Biochemist: The target is an Escherichia coli type III secretion system protein, with the sequence MKYISLLLFILLLCGCKQQELLNHLDQQQANDVLAVLQRHNINAEKKDQGKTGFSIYVEPTDFASAVDWLKIYNLPGKPDIQISQMFPDPTHVIWTQA

The starting binder is a nanobody, numbered sequentially along its chain: QVQLVESGGGLVRTGGSLRLSCAASGSISRLDIVKWYRQAPGLQREWIATILDDDFVLYASSVEGRFTGSRENEETVYLYLNNLEPEDTAVYYCEVILETTLASYWGQGTQVTVSS

This is the structural model for those sequences.
Amino acid sequence: MKYISLLLFILLLCGCKQQELLNHLDQQQANDVLAVLQRHNINAEKKDQGKTGFSIYVEPTDFASAVDWLKIYNLPGKPDIQISQMFPDPTHVIWTQA
Amino acid sequence: QVQLVESGGGLVRTGGSLRLSCAASGSISRLDIVKWYRQAPGLQREWIATILDDDFVLYASSVEGRFTGSRENEETVYLYLNNLEPEDTAVYYCEVILETTLASYWGQGTQVTVSS
């Protein structure tokens, strides 16, 4: 019993959740973001969301640095991106399990 | 003391072309991250391009396909303005951000005027 609970706890620790940095990107925007983040040693993951475009995810500990670098590079560079592209749609509650 | 100098602005007809330059003038030995902006009278300054090493250039959608950025050397970067329209009339600025310090330097601006 004790060892099963410990194993489950360890598995939960290994399942770190990435944080959404950007969404609603087109292919070029997503690739440019990845290139900048990679240049500055920030691991990022691009996810194809279908018709809503691409999303970029980073480790929570890298989020502030990622934002700072993207500001320096003026990315994603399209001012007509809706605010929801940086934040999840309010009608889809995002529960976060740290 | 002036650290950056923009040049190459002027008066040009619609459809014309100009080459702007951003050049180190003071203690800056390398133009690490070069950003171009423009500001028309009465409007907010608009980012238009970012130029890095190795042909990594980013453009705002308003100028993509018409403007081309390139690096001549560590001390000089160009912005080619093609198919100019009257709405491109503005003062064009370059900003340099040094990668090691994140220090930012600005030029004085160069006027671009596009006549009908």

How does it sit?

Structural biologist: All structures and binding changes here are computed, not measured. The nanobody covers a mostly helical patch. Its I33, L52, L58, I97 and L102 gather around target W69, I72 and Y73, while its F56 rests on target A35 and V36. Binder K35 and W47 hydrogen-bond to target N74, and binder E99 forms a salt bridge with target R39. This design is our first baseline.

Biochemist: Binder L52, in CDR2, lies against target Y73. L52→Y: keep or toss?

Structural biologist: Toss; predicted binding worsens. No reliable pose emerges, perhaps because the ring needs more room than leucine.

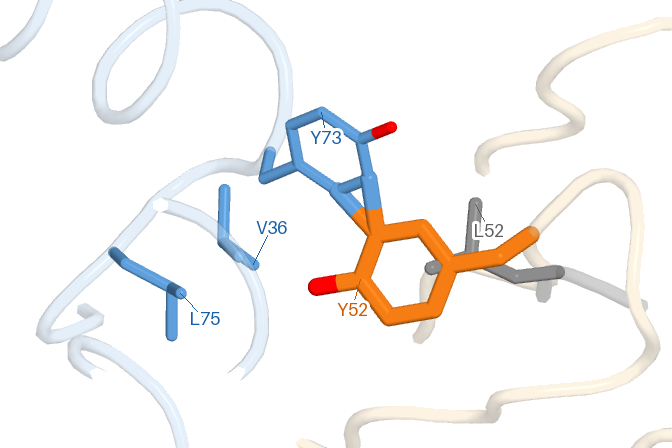
L52→Y near target V36, Y73 and L75, with the old side chain gray, the new one orange and target residues blue. Throughout, dashed lines are the polar contacts of just the one model drawn; the description keeps to bonds found in a majority of the models.

Biochemist: Binder I33, in CDR1, touches target I72 and Y73. Could I33→T with L52→F weaken the interaction?

Structural biologist: Yes, the prediction is far weaker, with no dependable pose. This pair alone cannot tell us which substitution is responsible.

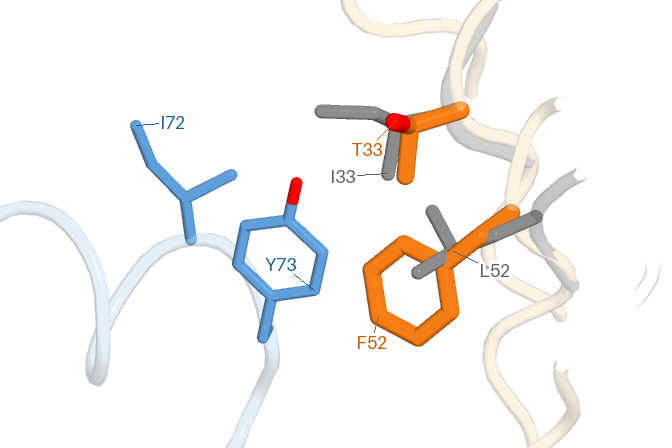
I33→T and L52→F, overlaid on the baseline pose near target I72 and Y73.

Biochemist: Suppose I say I33→L, at that same contact with I72 and Y73, would impair recognition. True?

Structural biologist: Not true; predicted recognition stays about steady. Leucine reaches both residues, though binder L52 loses touch with Y73. A similarly sized hydrocarbon seems acceptable, but the baseline stands.

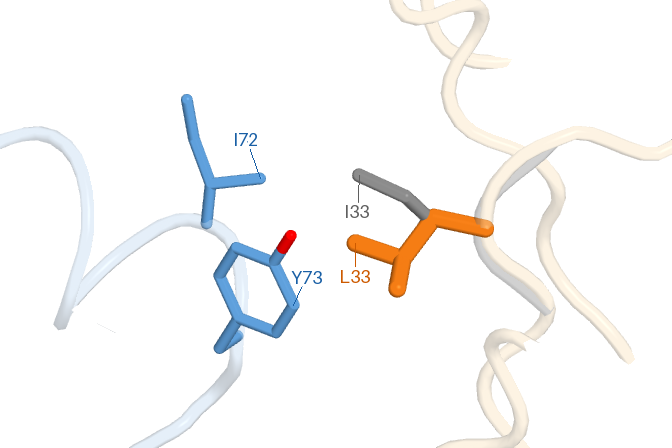
I33→L beside target I72 and Y73, with the old binder overlaid on the new pose.

Biochemist: Binder L52 touches target Y73, and its neighbor D53 only grazes target R39. Could L52→G with D53→E boost binding?

Structural biologist: No, it likely stays level, so neither is kept. G52 hardly reaches Y73, but binder T50 now does. E53 forms a salt bridge with R39 while binder E99 loses its own, so gains and losses may cancel.

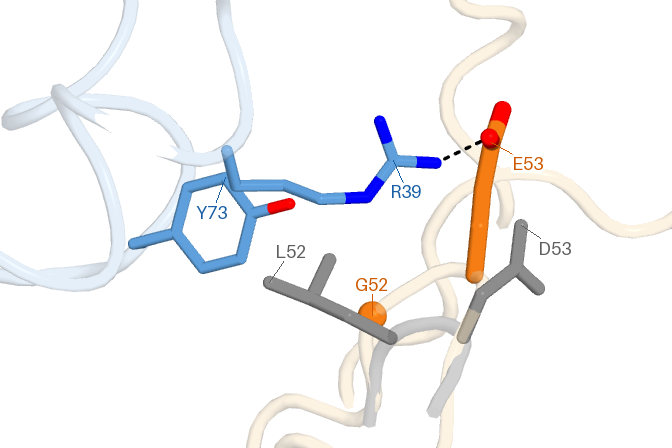
L52→G and D53→E near target R39 and Y73, with the old binder overlaid on the new pose.

Biochemist: Is I33→A, replacing the isoleucine against target I72 and Y73, predicted to improve on the baseline?

Structural biologist: No, it is a step backward, and the pose becomes uncertain. A methyl group is probably too short to maintain that packing.

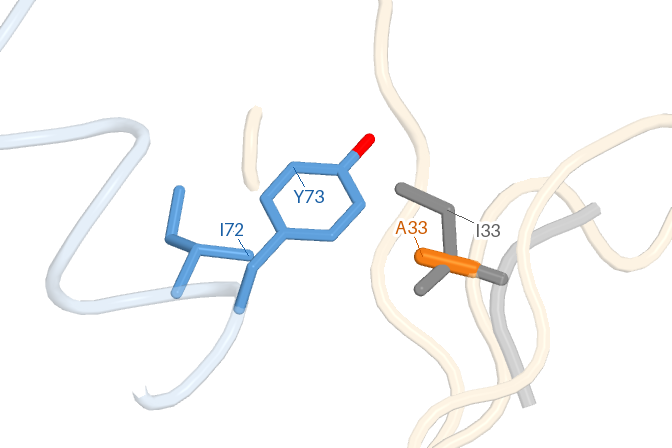
I33→A near target I72 and Y73.

Biochemist: Now L52→F alone, where leucine meets target Y73. Keep or toss?

Structural biologist: Toss; modelled binding worsens, without a convincing pose. Since phenylalanine and tyrosine both lose ground, ring bulk is a likelier problem than the hydroxyl.

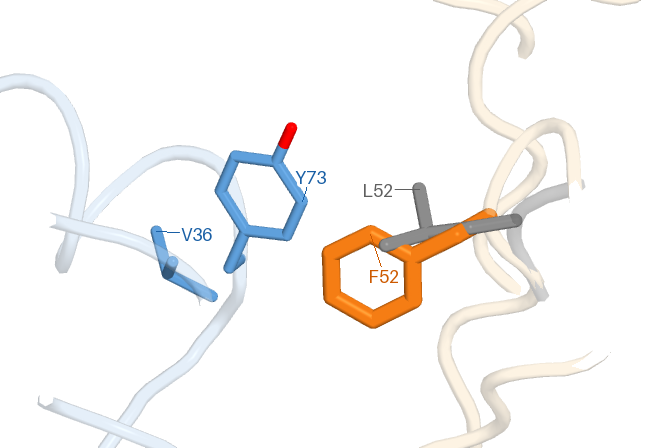
L52→F, overlaid on the baseline pose near target V36 and Y73.

Biochemist: Could L52→A, at that same Y73 contact, weaken the interaction?

Structural biologist: Unlikely; it is predicted to strengthen it, and this candidate becomes the baseline. A52 touches target R39 and binder T50 settles against Y73, although binder W47 loses its hydrogen bond to N74. A small side chain may let CDR2 fit more closely. Glycine brought no gain, but it came with another substitution.

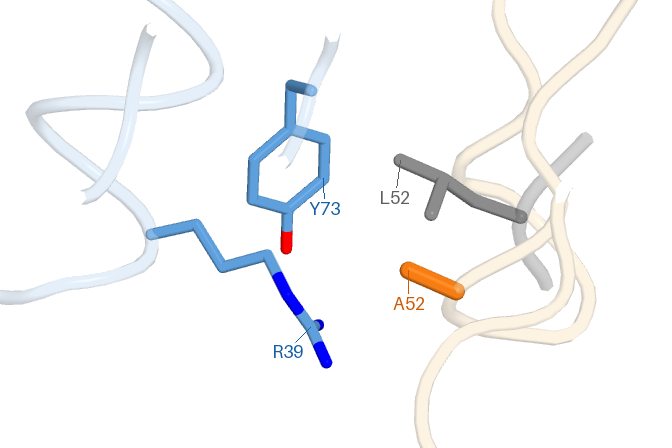
L52→A near target R39 and Y73.

Biochemist: Binder A52 now touches target R39. A52→W would impair recognition: true?

Structural biologist: True, predicted recognition is greatly impaired, and no trustworthy pose remains. That fits a space too tight for aromatic rings, so alanine stays.

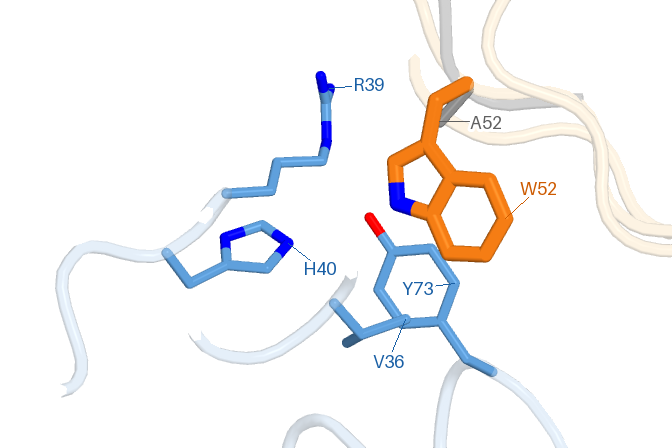
A52→W, overlaid on the baseline pose near target V36, R39, H40 and Y73.

Biochemist: In CDR3, binder L102 rests on target W69 and I72. Could L102→K boost binding?

Structural biologist: Yes, it likely does, and it joins the baseline. K102 keeps both contacts and adds a salt bridge with target D68. Lysine's hydrocarbon stem can stand in for leucine while its charged tip reaches the acid, which plausibly explains the gain.

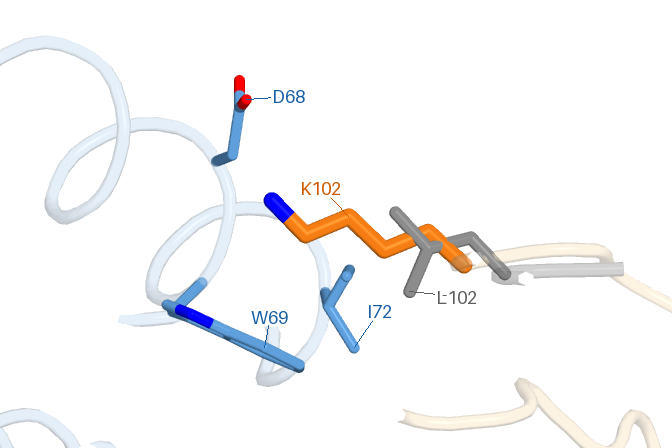
L102→K beside target D68, W69 and I72.

Biochemist: In CDR2, T50 touches target Y73, and F56 covers target A35, V36, R39 and Y73. Is T50→D with F56→S a predicted improvement?

Structural biologist: No, a large step backward, with no clear pose. Losing the ring or placing a charge against Y73 could each be costly, and the pair doesn't separate them.

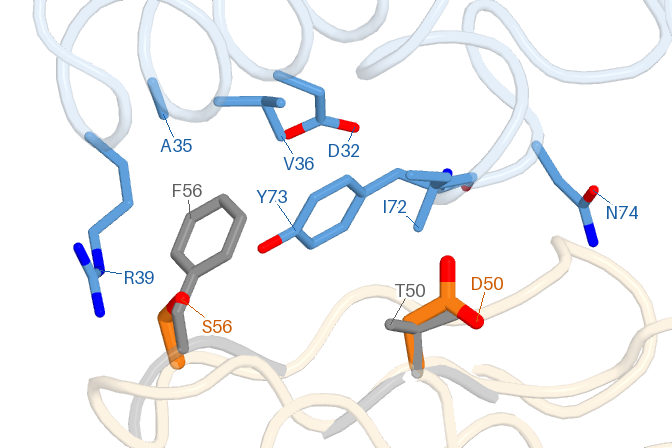
T50→D and F56→S near target D32, A35, V36, R39, I72, Y73 and N74.

Biochemist: F56→E alone replaces the ring on those same four target residues. Keep or toss?

Structural biologist: Toss; computed binding is far worse, and the placement is unreliable. Although R39 offers a positive charge nearby, this spot seems to need a broad nonpolar surface.

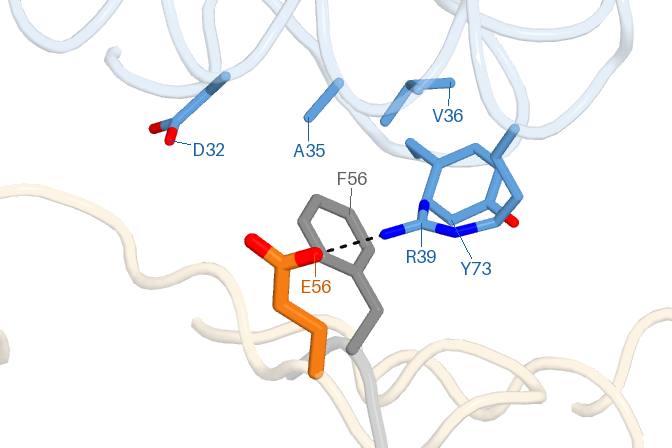
F56→E near target D32, A35, V36, R39 and Y73.

Biochemist: In this baseline, binder I33 touches target W69 as well as I72 and Y73. Could I33→T alone weaken the interaction?

Structural biologist: Yes, the predicted loss is large, with no settled pose. Threonine branches like isoleucine but is shorter and polar. Together with the leucine and alanine results, that suggests a need for a sizable hydrocarbon.

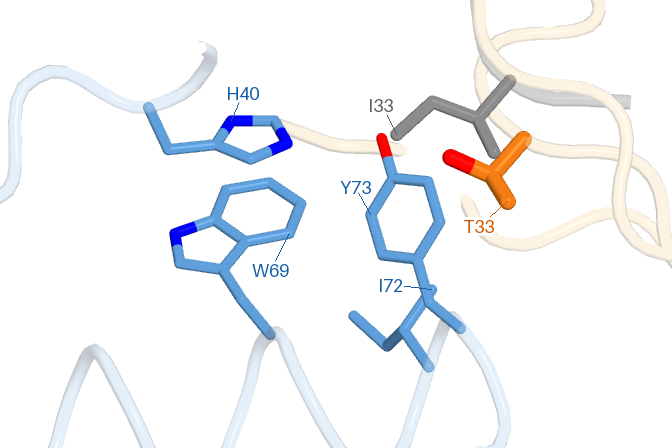
I33→T near target H40, W69, I72 and Y73.

Biochemist: Combine I33→T with F56→I, changing that contact and the ring on target A35, V36, R39 and Y73. Recognition would suffer: true?

Structural biologist: True, it is predicted to suffer greatly, and again the pose is uncertain. I33→T is very costly by itself, so we learn little about isoleucine at 56.

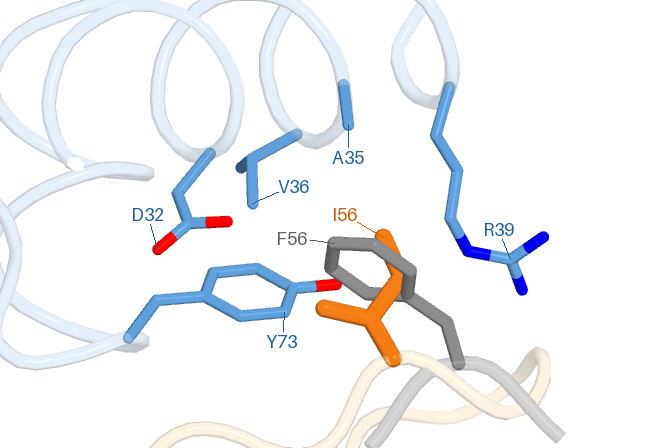
F56→I near target D32, A35, V36, R39 and Y73.

Biochemist: Binder D53 has no lasting target contact here, while binder L58 touches target D32, Y73 and L75. Could D53→L with L58→F boost binding?

Structural biologist: Yes, predicted binding rises greatly, and both enter the baseline. L53 lies against target R39, and F58 adds V36 to leucine's contacts. The pose shifts: binder W47 regains its hydrogen bond to N74 and binder T50 forms one to the Y73 backbone, while I33 leaves W69 and A52 leaves R39. Fuller nonpolar packing may be the reason, but neither substitution can claim the gain alone.

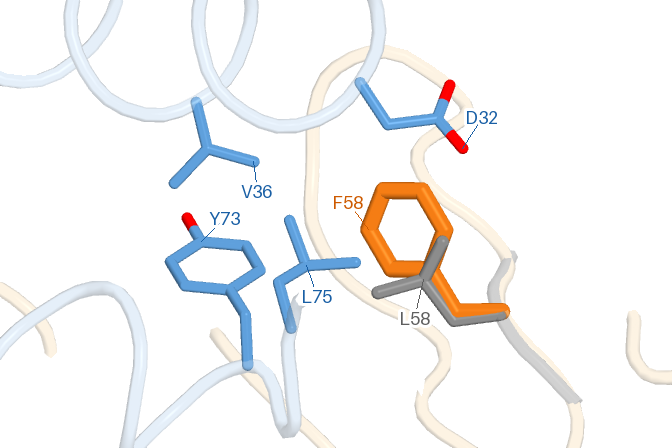
L58→F near target D32, V36, Y73 and L75, with the old binder overlaid on the new pose.

Biochemist: With binder L53 lying against target R39, is L53→S expected to improve on the baseline?

Structural biologist: No, it is predicted to be far worse. Serine makes no stable contact and the pose moves, losing binder W47's hydrogen bond to N74, F56's contact with A35 and E99's salt bridge with R39. Leucine's packing against the arginine appears to steady the wider interface.

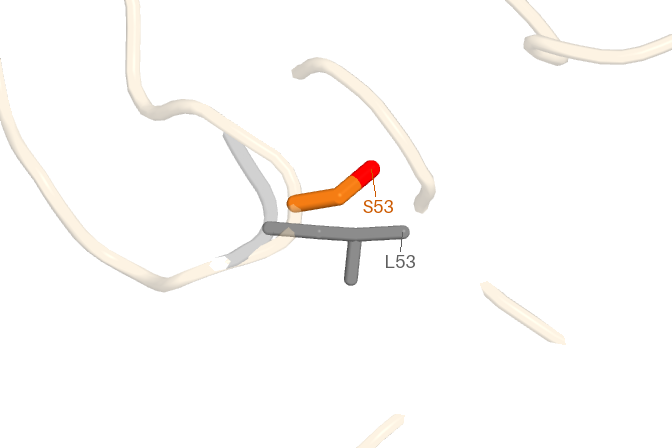
L53→S, with the old binder overlaid on the new pose and no target residue close enough to draw.

Biochemist: And L53→H, at that same R39 contact: keep or toss?

Structural biologist: Toss; predicted binding worsens. Histidine only brushes R39, and the pose shifts. Like serine, it is polar and probably suits the arginine's hydrocarbon stem less well than leucine does.

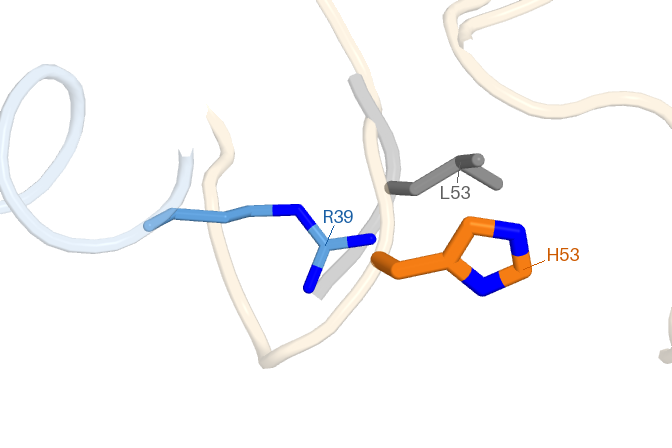
L53→H near target R39.

Biochemist: Which design comes out best overall?

Structural biologist: The one carrying L52→A, D53→L, L58→F and L102→K. It has a confidently modelled interface and is predicted to bind far better than the starting nanobody. Its sequence is QVQLVESGGGLVRTGGSLRLSCAASGSISRLDIVKWYRQAPGLQREWIATIALDDFVFYASSVEGRFTGSRENEETVYLYLNNLEPEDTAVYYCEVILETTKASYWGQGTQVTVSS

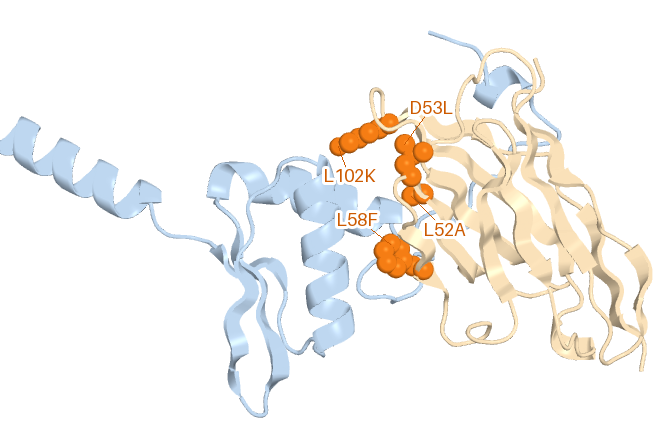
The final complex, with the target pale blue, the binder pale orange and side chains that differ from the start as orange spheres.

Biochemist: So what does this target want from a binder?

Structural biologist: The predictions favor nonpolar packing around target I72, Y73 and V36. That means isoleucine or leucine at binder position 33, a small alanine at 52 and phenylalanine at 56. They also favor leucine at 53, against target R39, together with phenylalanine at 58, whose separate contribution is unknown. At 102 they favor lysine, which covers target W69 and I72 while pairing with D68.

In the final model, binder D54 and E99 form salt bridges with R39, binder K35, W47 and T50 supply hydrogen bonds along target residues 72 to 74, and binder I97 rests on I72, though these roles are never tested individually. The predictions argue against aromatic rings at 52, alanine or threonine at 33, glutamate at 56, and serine or histidine at 53.